The target was a YdhG-like domain-containing protein from Hyphomonadaceae.

Target sequence: MPLPKAVAGYFDKLEGPMKAVAIRLSEAVYERGPHLKATYAWGQPCWIGNERVVSIMAHARHCNLQLWSGARMAEQYFGRIEGSGKMLRHVKVRSPDEIDDELIDIIDRAIQLDQDAPVRVR

Starting minibinder sequence: MKKKKKEKKKKKLLEKIVKEILKGYEEEGKKPKDFYEKITEDELFKLVKKFAKKYKKELEEVGVDVENILEFYFEIEEALEEYIKNEQ

Predicted structure:
Amino acid sequence: MPLPKAVAGYFDKLEGPMKAVAIRLSEAVYERGPHLKATYAWGQPCWIGNERVVSIMAHARHCNLQLWSGARMAEQYFGRIEGSGKMLRHVKVRSPDEIDDELIDIIDRAIQLDQDAPVRVR
Amino acid sequence: MKKKKKEKKKKKLLEKIVKEILKGYEEEGKKPKDFYEKITEDELFKLVKKFAKKYKKELEEVGVDVENILEFYFEIEEALEEYIKNEQ
């Protein structure tokens, strides 16, 4: 599936080792939720189902997989899902190897929560 | 201990930032409630980026990672909502 120009542009502009990680993360999101619509918001790619599901932001030494349902999920994945917000939480991903079975399960659970109880943002 | 002190300082800093955001809007003769109801995500995001730069040092001292701009955006949005409701 081709990405919208703005989303593709975000990944194209990335430099350094986190570019490969970010691209692999985006591929994992697509593989698990091909129905999700990729958009560009808050300076980063954001995937929407019924509501916002995940986003990806690359930093110098890690990427964040950001989860709009993260607070509802965090207890199930003790220590893997970080942050303290009422809604939004994240998983830090530092290498392609960290896109493991648990991260895939996190993506699947985020998609399931969007189907069952979509997050409402203002 | 350290966590509780950081949380208090963080709350005060977020309130300060929200007040600065609203002061500019009120100086244009507009009401804070109208600001919250009418500002778009893009407009608020631009303000959040501006204040992340302005208060970077202070935010980092209270444990806010301004590079995680999306989480900071929602902390500001939540603080703004709380401020507006408390102005009743």

None of these binders was made or assayed, so every structure and binding effect described here is a prediction.

## Mutant 1: I39W

The loop mutation I39W was predicted to diminish binding. Ile39 had hydrogen-bonded through its backbone to the target's Arg122, whereas Trp39 made no lasting contact. A side chain can influence a backbone bond indirectly, and the bulky indole may have shifted the loop.

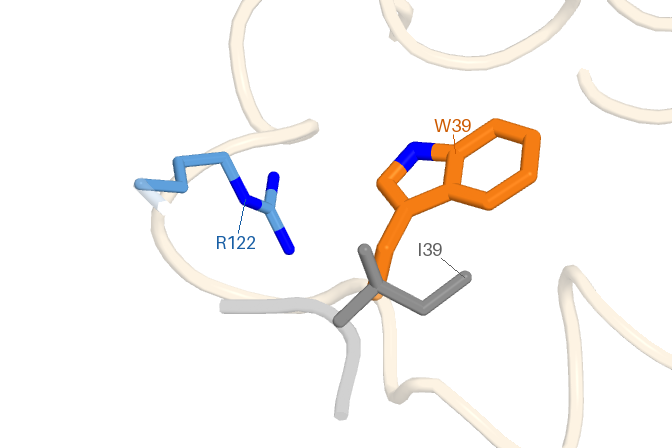
I39W beside target Arg122, with the old side chain in gray, the new one in orange and target residues in blue. Only one of the repeated predictions is pictured each time, with dashes for its possible hydrogen bonds; the text follows the consensus of the predictions, so the two can differ.

## Mutant 2: F74M

F74M, in helix 4, was predicted to boost binding. Phe74 had rested against the target's Trp68, Met87 and Val121; Met74 kept Trp68 and reached Leu88 instead of the others. Binder Asn68 also gained a hydrogen bond to target Gln66. Flexible methionine may have fitted this hydrophobic patch better than a rigid ring. This mutant became the incumbent, the design to beat.

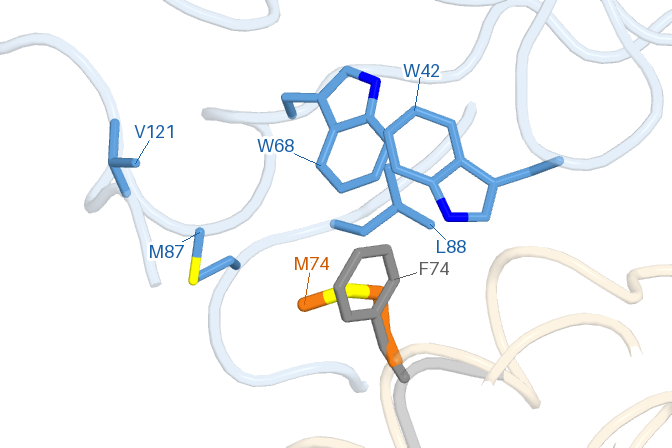
F74M with target Trp42, Trp68, Met87, Leu88 and Val121.

## Mutant 3: E71Q and E78R

Together, E71Q and E78R in helix 4 were predicted to diminish binding sharply. Glu71 had touched target Leu88 and hydrogen-bonded to His90, while Glu78 had lain against target Lys86. The mutant could not be placed reliably on the target, so its contacts were unknown. Arginine might have been repelled by Lys86, but neither mutation could be singled out.

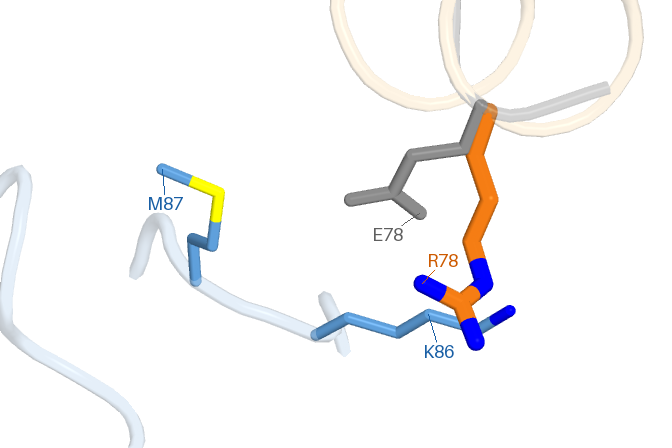
E78R, superimposed on the earlier design's pose, with target Lys86 and Met87.

## Mutant 4: I39N and F45Y

A large loss of binding was predicted for I39N combined with F45Y in helix 3. Asn39 lacked the backbone bond to target Arg122, while Tyr45 met target Trp42 and Gly43 as phenylalanine had. Binder Leu44 and Val48 gained contact with Trp42, but Glu41 lost it, and binder Asn68 and Ile69 released target His90 and Met57, respectively. These scattered changes suggested that the binder had shifted.

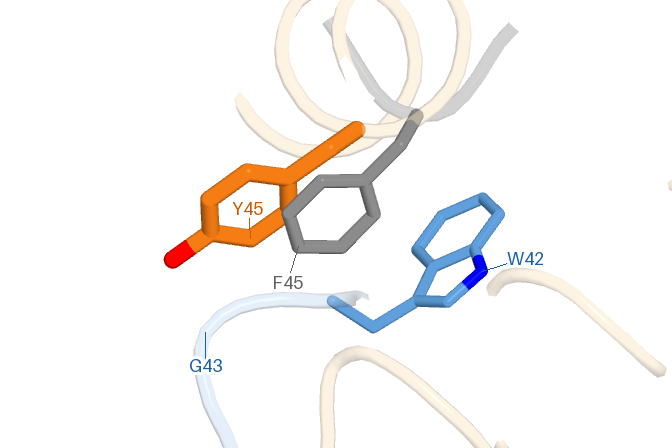
F45Y with target Trp42 and Gly43.

## Mutant 5: N86E

N86E left predicted binding essentially unchanged. Neither residue at this helix 4 position engaged the target consistently, so the added charge apparently had no partner. The incumbent stayed.

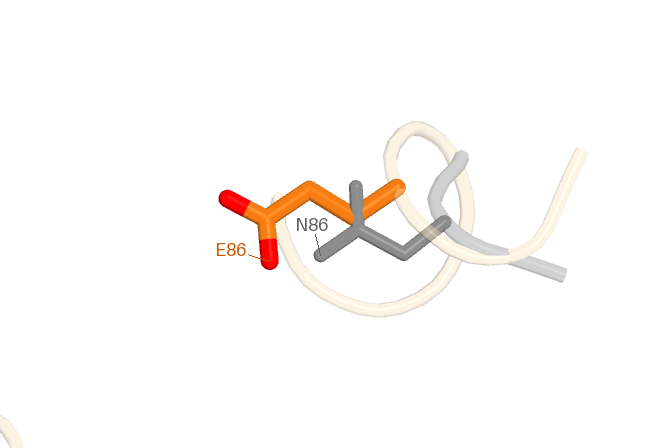
N86E, with no target residue near enough to draw.

## Mutant 6: Y36W and F45Y

Pairing Y36W in helix 2 with F45Y was predicted to diminish binding. Trp36 still leaned on target Arg122 but lacked the backbone hydrogen bond that Tyr36 had made to it. Tyr45 kept its contacts with target Trp42 and Gly43 and added a hydrogen bond to the Trp42 backbone. A new bond thus did not guarantee a better design.

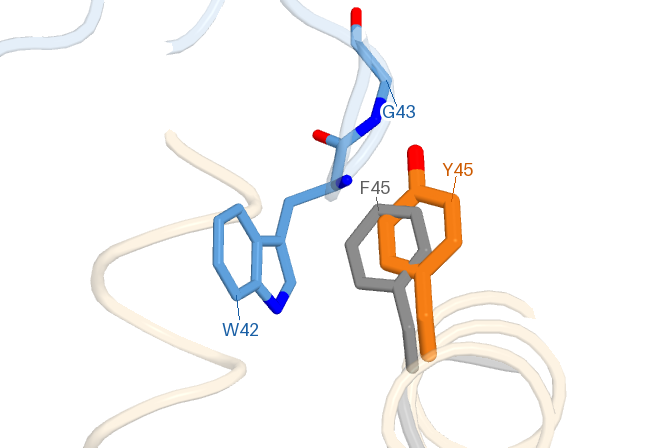
F45Y alongside target Trp42 and Gly43.

## Mutant 7: I39D and N68S

The loop mutations I39D and N68S were predicted to diminish binding greatly. Asp39 lost the bond to target Arg122. Binder Asn68 had hydrogen-bonded to target Gln66 and His90, but serine, probably too short to bridge them, only grazed His90. Binder Glu41, Phe45 and Leu70 also lost contact with target Trp42, Gly43 and Gln44, respectively. Either mutation could have contributed.

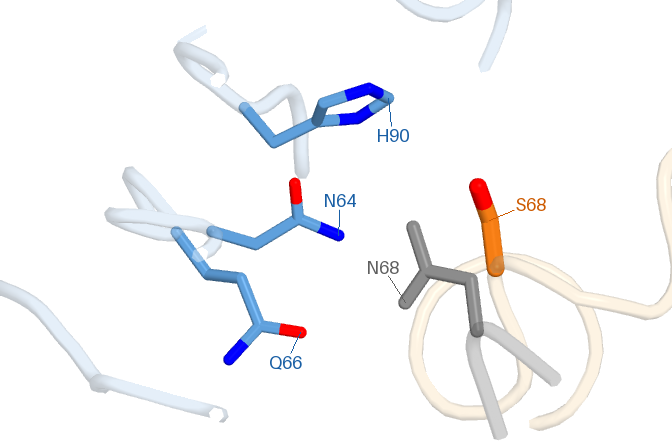
N68S with target Asn64, Gln66 and His90.

## Mutant 8: L70Q

L70Q, in helix 4, was predicted to diminish binding. Leu70 had nestled among the target's Trp42, Gln44, Gln66, Trp68 and Leu88. Glutamine hydrogen-bonded to target Gln44, Ser55 and Gln66 but gave up Trp68 and Leu88, and binder Asn68 lost its bond to target His90. Burying an amide strips it of water, and the new bonds probably could not repay both that cost and the lost hydrophobic packing.

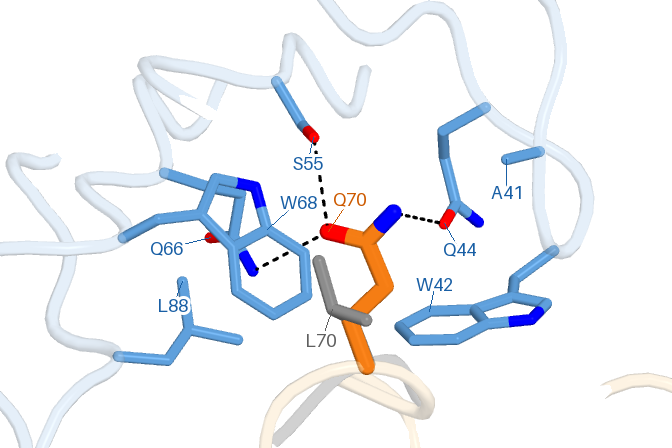
L70Q among target Trp42, Gln44, Ser55, Gln66, Trp68 and Leu88.

## Mutant 9: F45Y and E75L

F45Y with E75L in helix 4 was predicted to boost binding. Tyr45 stayed against target Trp42 and hydrogen-bonded to its backbone, though it no longer touched Gly43. Leu75 brushed target Ser84 and Gly85, where Glu75 had made no steady contact. The tyrosine hydroxyl offered a plausible explanation, but neither mutation was tried alone. Both passed into the new incumbent.

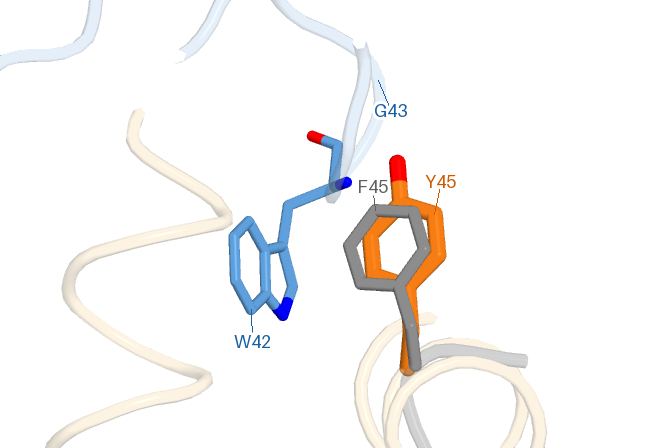
F45Y next to target Trp42 and Gly43.

## Mutant 10: E78D

Shortening a helix 4 side chain with E78D was predicted to diminish binding. Glu78 had packed against target Gly85 and Lys86 and hydrogen-bonded to the Lys86 backbone; Asp78 merely touched Lys86. Since the charge was unchanged, reach was the likely difference.

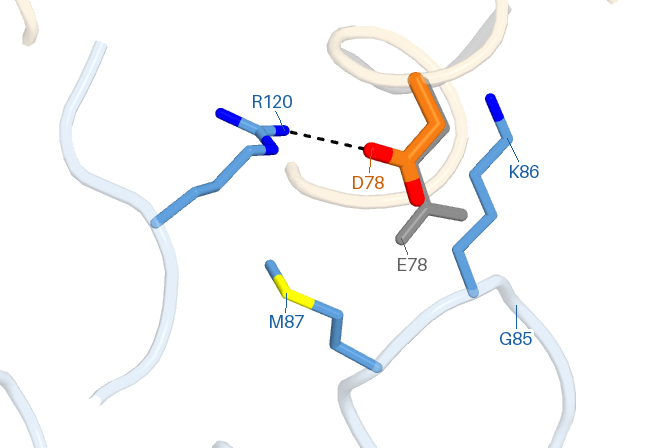
E78D with target Gly85, Lys86, Met87 and Arg120.

## Mutant 11: K5E

The charge reversal K5E, in helix 1, had no clear effect on predicted binding. Neither lysine nor glutamate held any contact with the target, and the mutation was not kept.

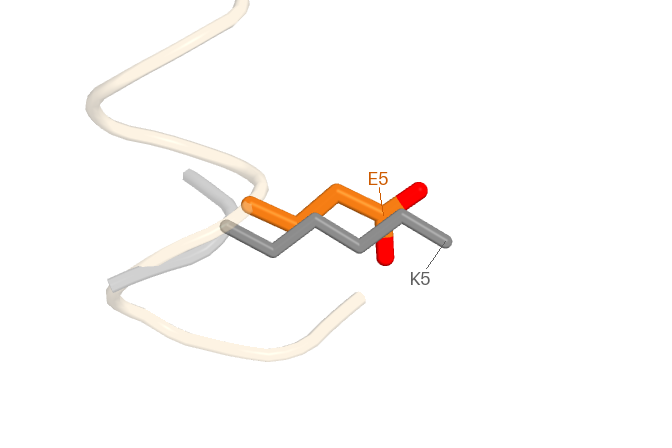
K5E, with no target residue within drawing range.

## Mutant 12: K38E and E78D

A steep drop in binding was predicted when K38E in helix 2 accompanied E78D. Asp78 again lost target Gly85 and the bond to the Lys86 backbone, while binder Tyr45 regained target Gly43. The result was poorer than for E78D alone, suggesting an added cost from K38E. The contacts did not explain this, as position 38 had no steady target partner before or after.

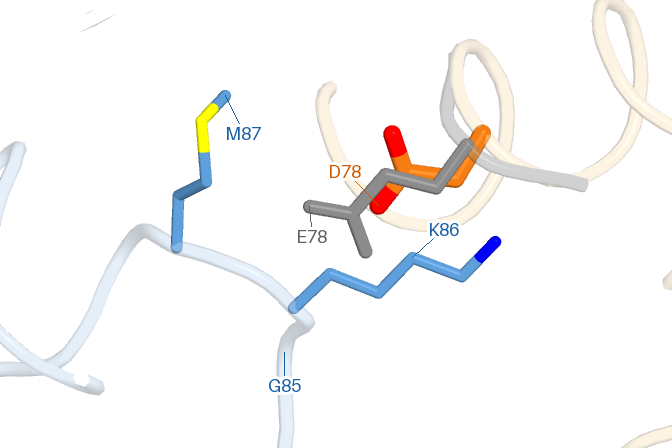
E78D beside target Gly85, Lys86 and Met87.

## Mutant 13: Y36W

On its own, Y36W was predicted to diminish binding. This time Trp36 preserved both the packing and the backbone hydrogen bond that Tyr36 had made with target Arg122, so the contacts gave no reason for the decline. The result did suggest that Y36W had also burdened mutant 6.

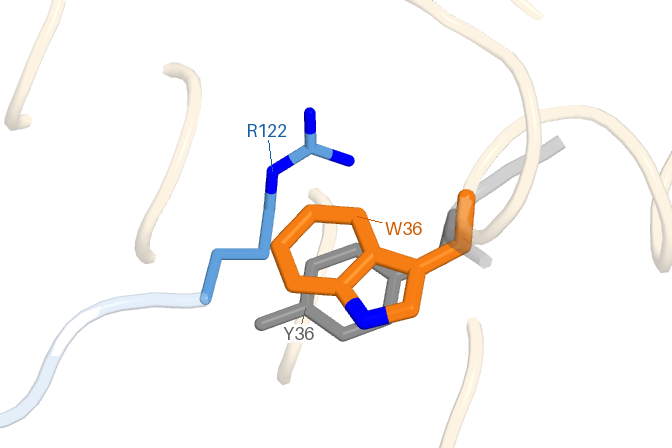
Y36W with target Arg122.

## Mutant 14: L70F and E71I

L70F and E71I, neighbors in helix 4, were predicted to diminish binding severely. Phe70 kept target Trp42, Gln44 and Trp68 but traded Gln66 and Leu88 for Ala41, Cys46, Arg52 and Ser55. Ile71, like Glu71 in the incumbent, only skimmed the target. Despite new contacts elsewhere, binder Tyr45 lost its bond to the target Trp42 backbone, and Ile69 and Met74 left target Met57 and Trp68, respectively. The larger ring may have displaced the helix, although its effect could not be separated from that of E71I.

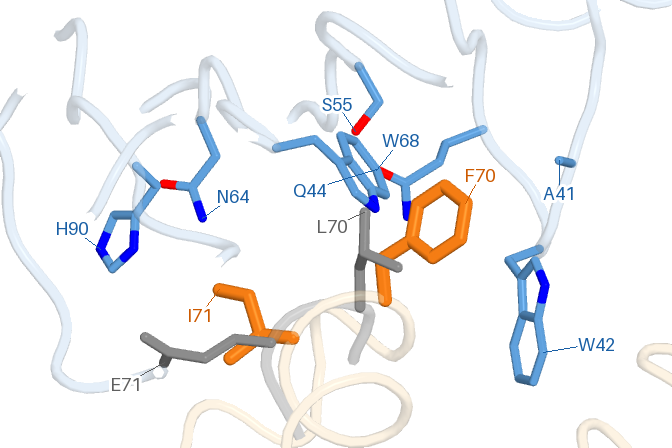
L70F and E71I with target Trp42, Gln44, Ser55, Asn64, Trp68 and His90.

## Mutant 15: K10R and E82D

The conservative pair K10R, in helix 1, and E82D, in helix 4, was predicted to boost binding. Arg10 only brushed target Ser84, to which Lys10 had hydrogen-bonded, and Asp82 preserved the salt bridge from Glu82 to target Lys86. Binder Glu71 regained a hydrogen bond to target His90. That may have reflected a small adjustment of helix 4, but neither mutation could be credited individually. This mutant became the incumbent.

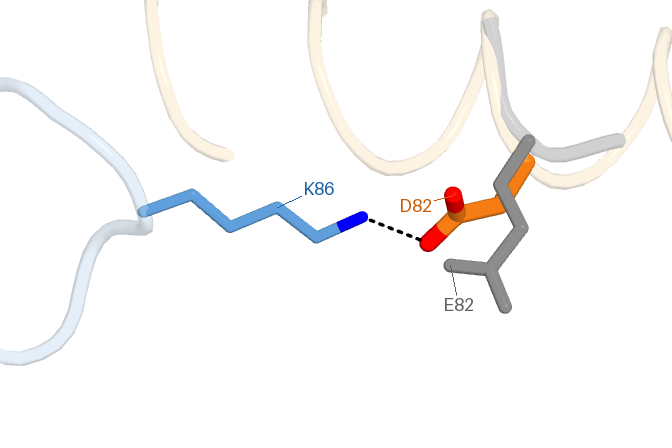
E82D with target Lys86.

## Mutant 16: I69V and E78Y

Combining I69V and E78Y in helix 4 was predicted to diminish binding substantially. The smaller Val69 no longer reached target Met57. Tyr78 lay against target Lys86 and Met87 without the hydrogen bonds that Glu78 had made to their backbones, and binder Leu70 lost target Gln44. Lost packing and lost polar anchoring may both have mattered.

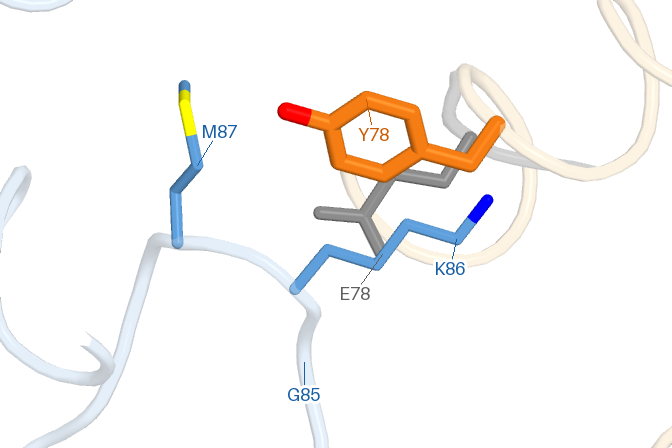
E78Y with target Gly85, Lys86 and Met87.

## The resulting design

Mutant 15 was the best overall, carrying K10R, F45Y, M74 in place of Phe74, E75L and E82D. It was predicted to bind far better than the starting minibinder, with a confidently modelled interface.

Final sequence: MKKKKKEKKRKKLLEKIVKEILKGYEEEGKKPKDFYEKITEDELYKLVKKFAKKYKKELEEVGVDVENILEFYMLIEEALEDYIKNEQ

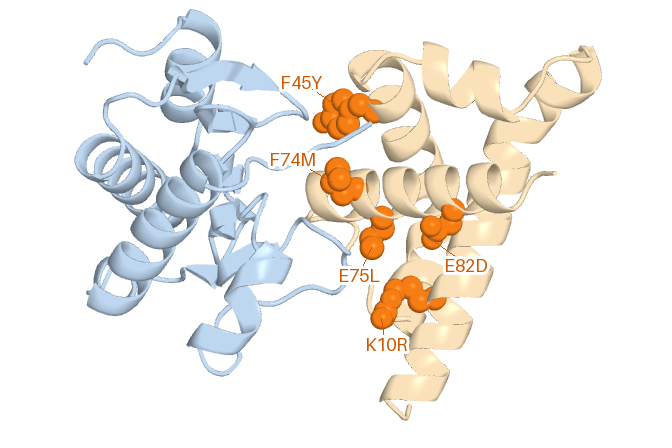
The final complex, with the target in pale blue, the binder in pale orange and the side chains changed from the start as orange spheres.

The predictions favored a core of moderately sized hydrophobic side chains on binder helix 4: leucine at 70 among target Trp42, Trp68 and Leu88, methionine at 74 against Trp68, Leu88 and Val121, and isoleucine at 69 against Met57. Target Trp42 was further enclosed by binder Tyr73, Glu41 and Tyr45, whose hydroxyl could reach its backbone.

Around this core, the favored binder placed polar groups at the right length. Binder Asn68 bridged target Gln66 and His90, and Glu71 also bonded to His90. Binder Glu78 reached the backbone of target Lys86 and Met87, while Glu41, Glu77 and Asp82 formed salt bridges with target Arg52, Arg122 and Lys86, respectively. Binder Tyr36 and Ile39 held Arg122 through backbone hydrogen bonds.

The predictions argued most directly against glutamine at binder position 70, aspartate at 78 and tryptophan at 36 or 39. Other replacements at 39 and 78, smaller residues at 68 or 69, phenylalanine at 70, loss of Glu71 and glutamate at 38 were disfavored too, though only in combinations. Binder positions 5 and 86 tolerated glutamate but gained nothing from it.